# Minibinder mutations against a Caulobacterales AraC-type DNA-binding protein

Target, an AraC-type DNA-binding protein from Caulobacterales: MTSSDATQTSTLPRDQTLILARLVTDASRAFDRDPDTARALVHRASQLLEAEVRRLTREPQTGKLAPWQVRTATAFIDQNRDRNLQVRDVAAAVRLSPSYFSHAFKETFGQSAKSYIIERRVARAKQLMLSTRDTLAQIALACGFSDQAHFCRTFGGLVGQTPSRWRRGRQERPADPPALAA

Starting binder: MKKLSEEELVELFAEGLAEFLAENGYDDLEDYIAAFIEYGDEEDFPSLEEFVYLFIRWYKKNYQ

Predicted structure:
Amino acid sequence: MTSSDATQTSTLPRDQTLILARLVTDASRAFDRDPDTARALVHRASQLLEAEVRRLTREPQTGKLAPWQVRTATAFIDQNRDRNLQVRDVAAAVRLSPSYFSHAFKETFGQSAKSYIIERRVARAKQLMLSTRDTLAQIALACGFSDQAHFCRTFGGLVGQTPSRWRRGRQERPADPPALAA
Amino acid sequence: MKKLSEEELVELFAEGLAEFLAENGYDDLEDYIAAFIEYGDEEDFPSLEEFVYLFIRWYKKNYQ
């Protein structure tokens, strides 16, 4: 005796899953022979899916981001980290309110969306410091910081040393350090 | 096709739907519904009726 509970992979209750299964099966059988009946059965099947959509949108999920929201949020952040990017913009990209998004992001990533954005900007800044001769002022603007002073304070807080010292530690030690940043 | 028990029908449907969703890049129905909520208003994203038609056409090819 094998329970059918192990085969259920949807958010739908078993009764609704059975109804959907019957509708789809009957529509498939009617598809070529009785198109009007097939169309009606497809419409009823789509209504069950629409009801599930309404259920989920009426009471937004608490807790974590769904896998597709994680992918969309991280891609959106990486594509826009060189600009003035706000948490509300990321929330809009995954079609969530800013309040709900902030909570779900923290539950999923273990840190705030704002903190994550800063980390992605600093990661890009490290890349540029090693691969280019750009000044710290140029790197700050290219990575979405308002100015060099803002970048240096943020980098120091996250990384534990100034950008100038960090860059020197990954290159040959220069005789004179670069011009000091704020 | 022979008549199926309710348990057999649910199992066959679940297996076929999971395979269809995986081929289209979705982990499960919940993942697809979440994408529909996000992108369902966009012109190129299928309506729920179109989704059902796409699954039926796929099912006929793969399961008769």
């Amino acid at each position: 005796m094998t329970s059918s509970d192990a085969t259920q992979t949807s958010t739908l209750p078993r009764d609704q899953t059975l109804i959907l299964a019957r509708l789809v099966t009957d529509a498939s059988r009617a598809f070529d022979r009785d198109p009007d009946t097939a169309r009606a059965l497809v419409h009823r099947a789509s209504q069950l899916l629409e009801a599930e959509v309404r259920r989920l949108t009426r009471e937004p999920q608490t807790g974590k981001l769904a896998p597709w929201q994680v992918r969309t949020a991280t891609a959106f952040i990486d594509q826009n980290r060189d600009r003035n990017l706000q948490v509300r913009d990321v929330a809009a990209a995954v079609r969530l309110s800013p309040s709900y998004f902030s909570h779900a992001f923290k539950e999923t990533f273990g840190q705030s969306a704002k903190s994550y954005i800063i980390e992605r900007r600093v990661a890009r800044a490290k890349q540029l410091m090693l691969s280019t001769r750009d000044t710290l002022a140029q790197i700050a603007l290219a990575c979405g910081f308002s100015d060099q002073a803002h970048f240096c304070r943020t980098f120091g807080g996250l990384v534990g040393q100034t950008p100038s010292r960090w860059r020197r530690g990954r290159q040959e030690r220069p005789a004179d350090p670069p011009a000091l940043a704020a | 096709m022979k008549k199926l028990s309710e348990e057999e029908l649910v199992e066959l449907f679940a297996e076929g739907l999971a395979e269809f969703l995986a081929e289209n890049g979705y982990d499960d129905l919940e993942d697809y519904i979440a994408a529909f909520i996000e992108y369902g208003d966009e012109e190129d994203f299928p309506s729920l009726e179109e989704f059902v038609y796409l699954f039926i056409r796929w099912y006929k090819k793969n399961y008769q």

All structures and outcomes here are computed predictions, not experimental measurements.

## Design 1: L9->Y + E49->I

Relative to the starting binder, the current lead, L9->Y + E49->I is predicted to be severely damaging. Binder L9, in helix 1, lies against target A21, R22 and T25, and binder E49, in helix 3, touches target S46. The variant has no reliable pose, so neither the bulkier ring nor the lost charge can be singled out.

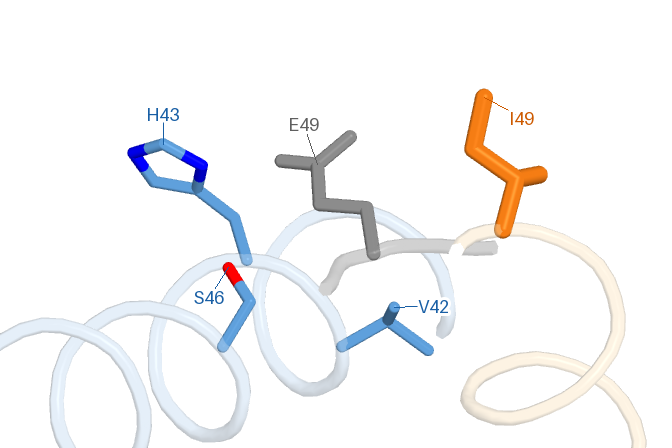
E49->I overlaid on the lead's pose near target V42, H43 and S46, with the old side chain gray, the new one orange and target residues blue. Only one of the repeated predictions is pictured each time, with dashes for its possible hydrogen bonds; the text follows the consensus of the predictions, so the two can differ.

## Design 2: I37->E

With I37->E, computed binding goes down sharply. I37, in binder helix 2, rests on target T57, whereas the glutamate variant finds no dependable placement. A charge is probably costly where a hydrophobic side chain meets the target.

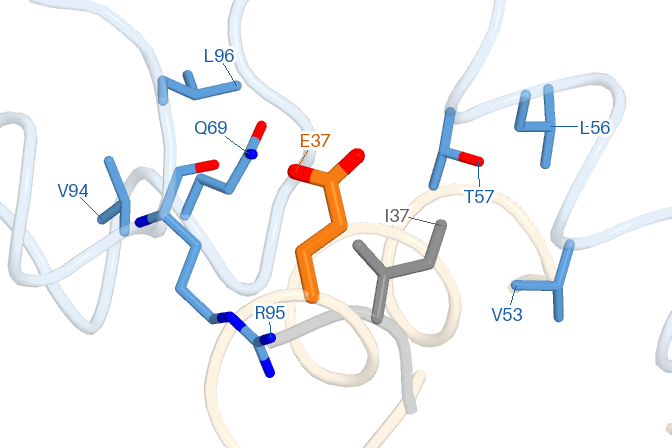
I37->E overlaid on the lead's pose near target V53, L56 and T57.

## Design 3: F13->H

Predicted binding is weaker with F13->H. The phenylalanine in helix 1 covers target T17, L20, A21 and V24. Histidine instead touches and hydrogen-bonds to target T25, and the binder shifts, losing contacts from its E6 and L9. The polar ring appears to be a poor substitute on this largely nonpolar patch.

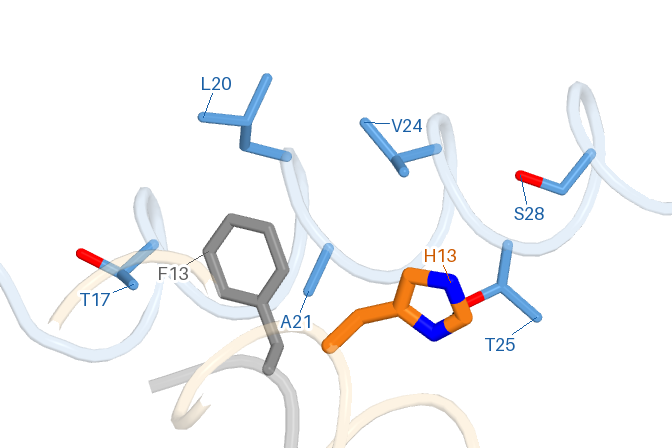
F13->H with target T17, L20, A21, V24 and T25.

## Design 4: F51->L

F51->L is predicted to be harmful. F51, in helix 3, presses against target L49, which the smaller leucine only grazes. New contacts from binder I37 and E49 do not compensate, suggesting that the ring's reach matters.

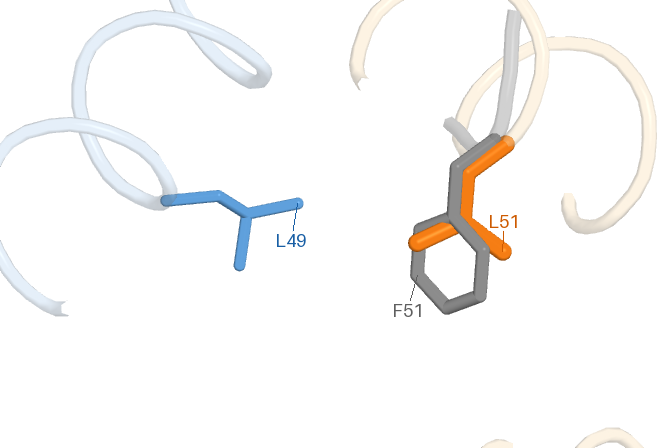
F51->L beside target L49, with the old binder overlaid on the new pose.

## Design 5: I33->T

For I33->T, predicted binding is greatly reduced. The helix 2 isoleucine contacts target E52 and V53, and the variant cannot be placed with any certainty. Threonine keeps the branched shape but is smaller and polar, which probably undermines this packing.

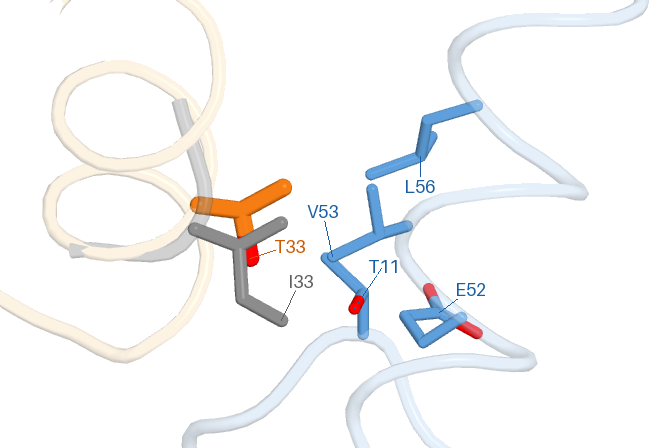
I33->T overlaid on the lead's pose near target E52, V53 and L56.

## Design 6: D28->E + F36->I

D28->E + F36->I makes predicted binding much weaker. Binder D28 sits in a loop without lasting target contact, while F36, in helix 2, lies on target V53. No clear complex emerges. Losing the ring is a plausible cause, but the loop mutation may also contribute.

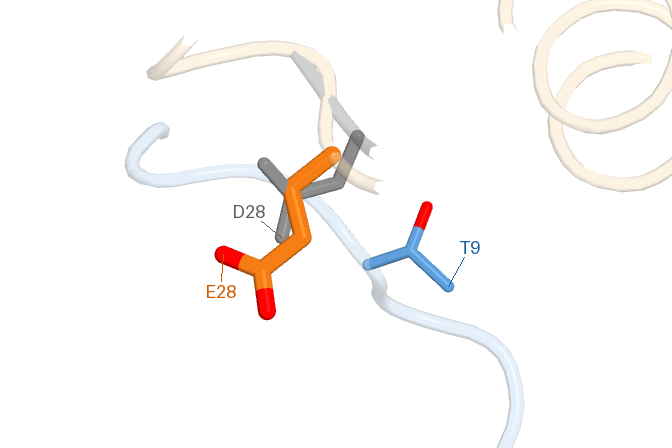
D28->E overlaid on the lead's pose near target T9.

## Design 7: A35->E + K60->N

A35->E + K60->N is predicted to be tolerated, without displacing the current lead. In helix 2, A35 brushes target W68, and glutamate makes no stable contact. In helix 3, asparagine keeps K60's contact with target F31 but gives up its salt bridge to D32, which therefore seems dispensable.

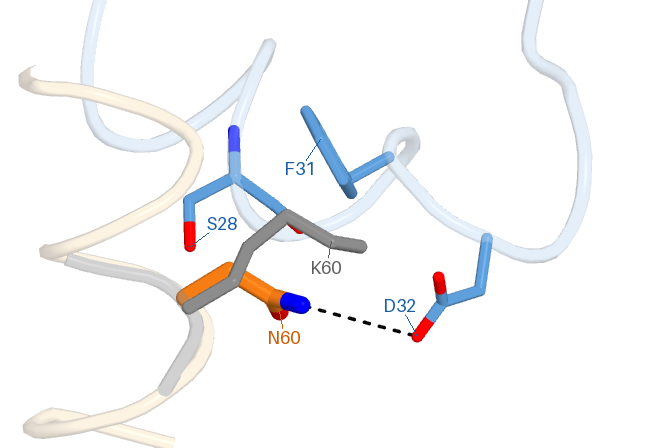
K60->N near target S28, F31 and D32, with the old binder overlaid on the new pose.

## Design 8: E11->R

Computed binding drops steeply with E11->R. Binder E11, in helix 1, has no persistent partner on the target, yet reversing its charge leaves the pose unresolved. The contacts do not explain this result.

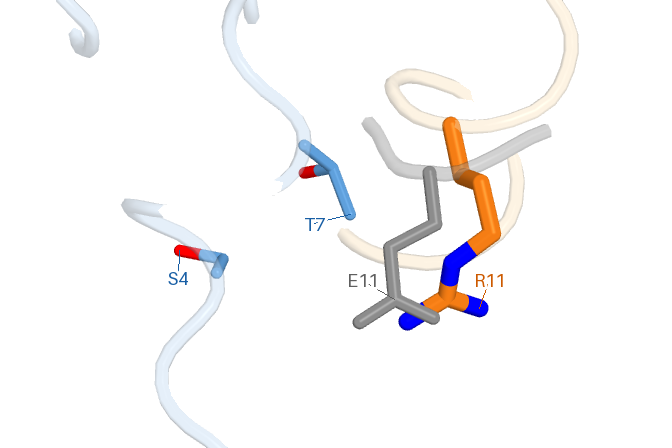
E11->R overlaid on the lead's pose near target S4 and T7.

## Design 9: Y39->F + E49->L

The pair Y39->F + E49->L is predicted to be very harmful. Binder Y39, in helix 2, meets target W68, and E49 meets target S46. Both mutations remove polar groups, and no trustworthy pose remains. This is the second large loss involving a hydrophobic residue at position 49, although neither design isolates it.

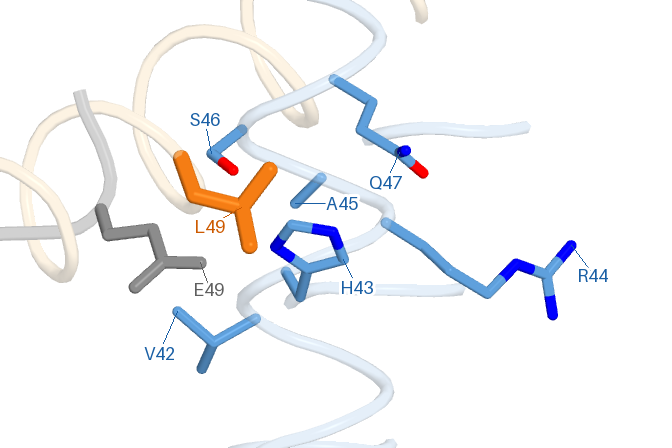
E49->L overlaid on the lead's pose near target V42, H43 and S46.

## Design 10: F55->I

Predicted binding is essentially unchanged by F55->I, so the current lead stays. F55, in helix 3, sits against target V24, which isoleucine hardly reaches. Binder F13 and R57 also lose contacts, while I33 gains target L56. An aromatic ring seems optional here.

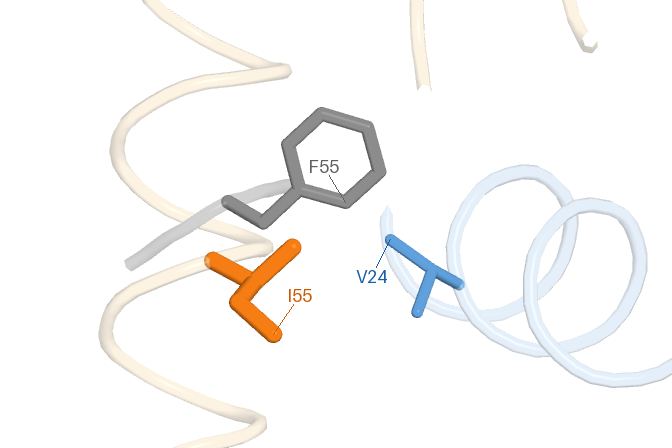
F55->I beside target V24.

## Design 11: F51->Y

F51->Y is predicted to be highly damaging. It adds only a hydroxyl to the ring that contacts target L49, but the binder no longer docks convincingly. Together with the leucine result, this suggests a site that needs both bulk and a fully nonpolar side chain.

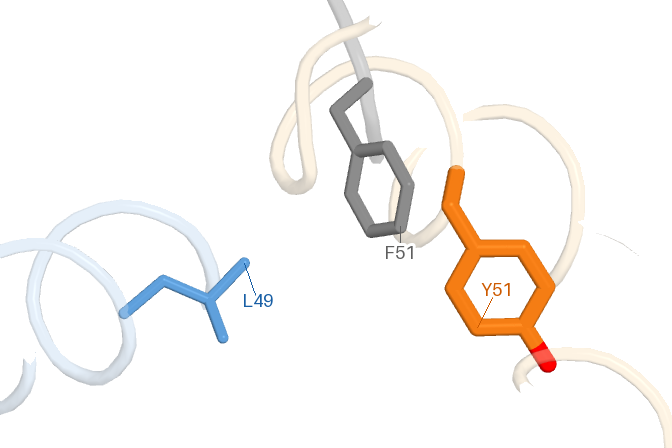
F51->Y overlaid on the lead's pose beside target L49.

## Design 12: I37->V + I56->H

Predicted binding is far weaker with I37->V + I56->H. Binder I37 contacts target T57, and I56, in helix 3, nestles among target V24, A27, S28 and F31. The variant's placement is uncertain. A polar ring may fit that mostly hydrophobic site badly, though shortening residue 37 could also be responsible.

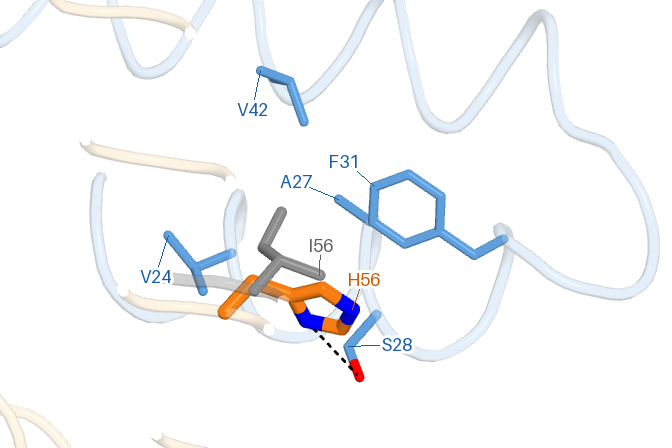
I56->H with target V24, A27, S28, F31 and V42.

## Design 13: Y39->A + K60->Q

Y39->A + K60->Q is predicted to be harmless but offers no gain over the current lead. Alanine loses the tyrosine's contact with target W68. Glutamine trades the lysine's contacts with target F31 and D32 for a hydrogen bond to the backbone of S28. Neither original side chain appears essential.

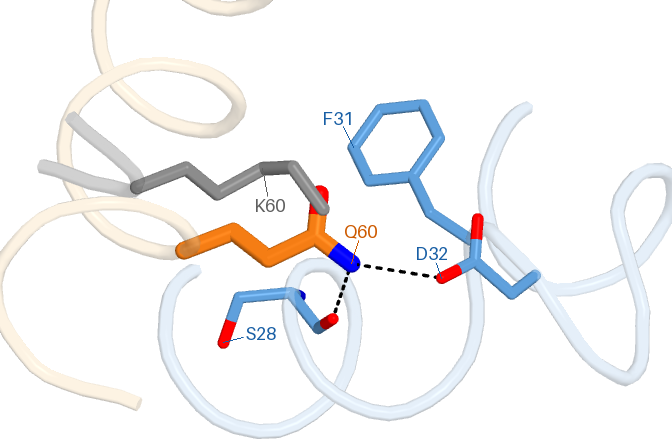
K60->Q with target S28, F31 and D32.

## Design 14: I56->L

With I56->L, computed binding holds steady and the current lead is retained. Leucine touches target V24, A27, S28 and F31, just as isoleucine does, so the site seems to accept either aliphatic shape.

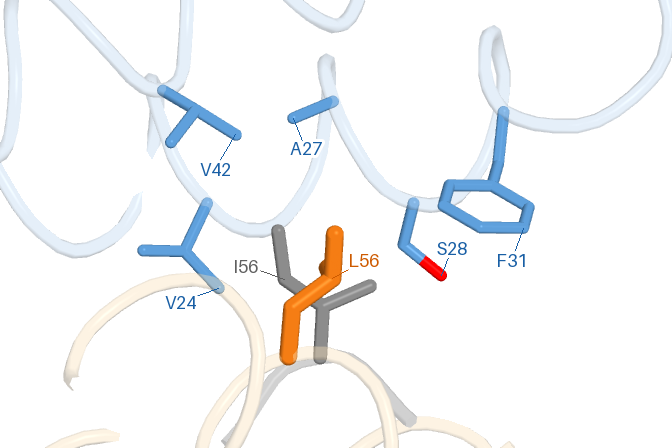
I56->L with target V24, A27, S28, F31 and V42.

## Design 15: A18->D + E30->Y

A18->D + E30->Y is predicted to be advantageous, and both mutations enter the current lead. Binder position 18, in helix 1, makes no sustained target contact before or after. In helix 2, E30 touches only target T11, whereas tyrosine spreads across T9, S10, T11, E52 and L56 and hydrogen-bonds to E52. Binder L29 and I33 also gain target L49 and L56, respectively. The broader packing may explain the gain, but the two mutations are not tested separately.

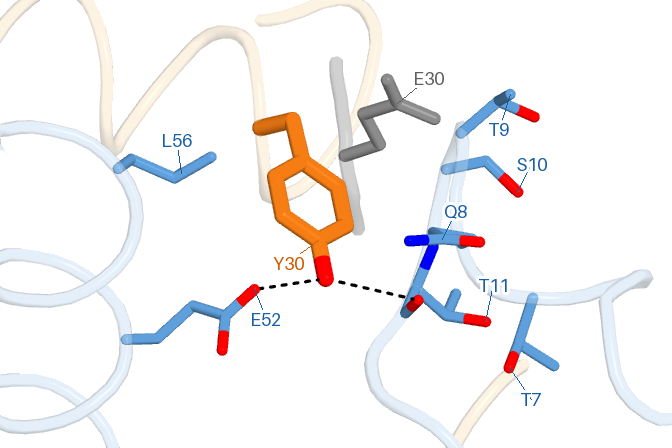
E30->Y with target T9, S10, T11, E52 and L56.

## Design 16: I56->V

Predicted binding is stronger with I56->V, which is carried into the current lead. Valine keeps the contacts that isoleucine makes in design 15, with target V24, A27, S28, F31 and V42. Binder Y30 meanwhile lets go of target T9 and E52, hydrogen bond included. The smaller side chain may fit more comfortably, but the contacts alone do not account for the improvement.

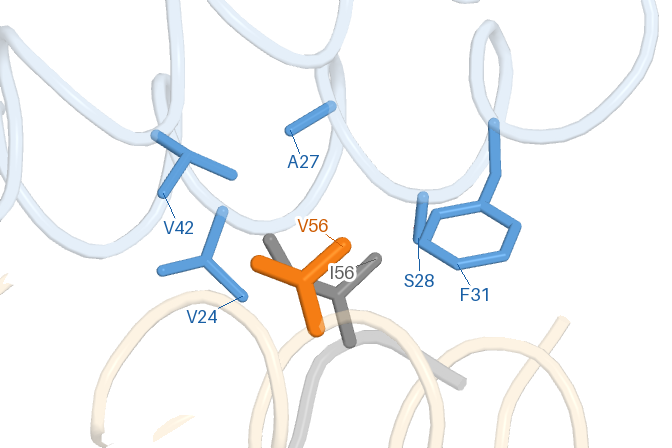
I56->V with target V24, A27, S28, F31 and V42.

## Design 17: Y30->E + A34->I

Y30->E + A34->I leaves predicted binding about the same and is not adopted. The restored glutamate exchanges the tyrosine's contacts with target T11 and L56 for packing and a hydrogen bond at T9. In helix 2, isoleucine reaches target S99, where A34 has no regular contact in the current lead. The mutations may offset each other, or the tyrosine may matter less than its contacts suggest.

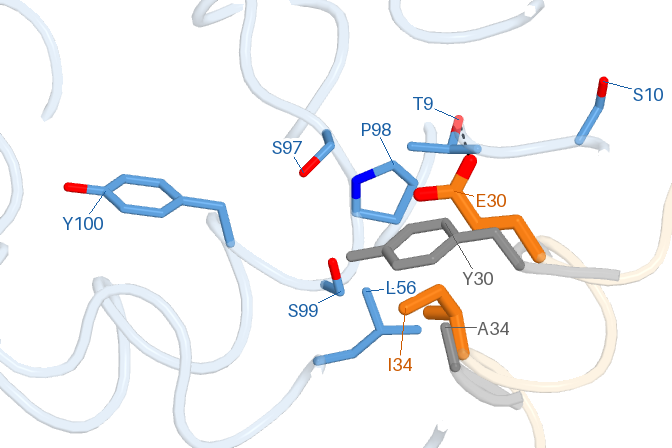
Y30->E + A34->I with target T9, L56 and S99.

## Design 18: L9->K + E49->A

Computed binding goes down with L9->K + E49->A. Lysine abandons the leucine's contacts with target A21, R22 and T25, perhaps repelled by the arginine. In the current lead, binder E49 touches and hydrogen-bonds to target H43, whereas alanine only skims V42 and S46. The pose shifts, and either loss could be the cause.

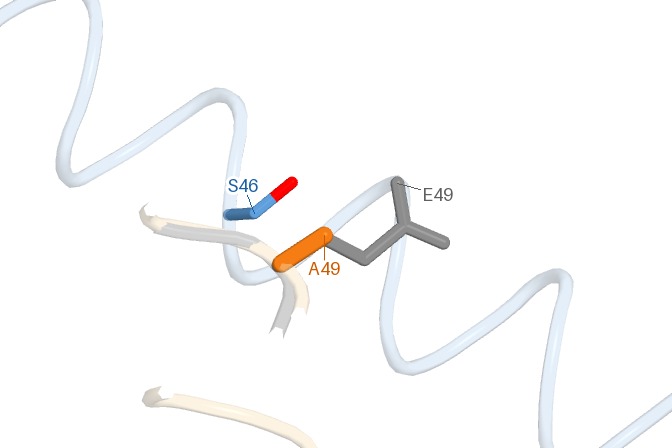
E49->A near target S46, with the old binder overlaid on the new pose.

## Final design and target preferences

The best binder is design 16, carrying A18->D + E30->Y + I56->V. Its predicted binding is much stronger than that of the starting binder, and its modelled interface is well defined.

Final binder: MKKLSEEELVELFAEGLDEFLAENGYDDLYDYIAAFIEYGDEEDFPSLEEFVYLFVRWYKKNYQ

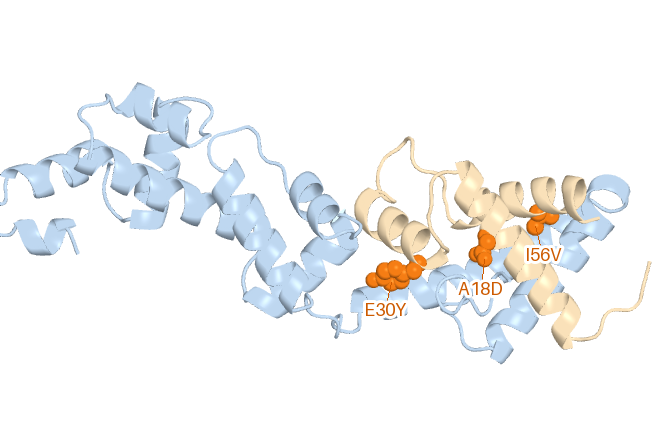
The final complex, with the target pale blue, the binder pale orange and side chains that differ from the start as orange spheres.

The predictions favor a mainly hydrophobic binder face against the target's helices. They prefer phenylalanine at binder position 13, over target T17, L20, A21 and V24, and at position 51, against target L49. Isoleucines 33 and 37 suit target V53, L56 and T57. Position 56 takes an aliphatic residue between target V24, F31 and V42, with valine faring best. Y30 together with D18 is favored, though neither is shown to be essential.

Keeping binder L9, F36 and E49 also looks prudent, but the evidence comes only from paired mutations. Positions 35, 39, 55 and 60 each tolerate some change. The predictions argue against polar or charged replacements at 13, 33, 37 and 51, a smaller side chain at 51, and arginine at 11, even though E11 makes no lasting target contact.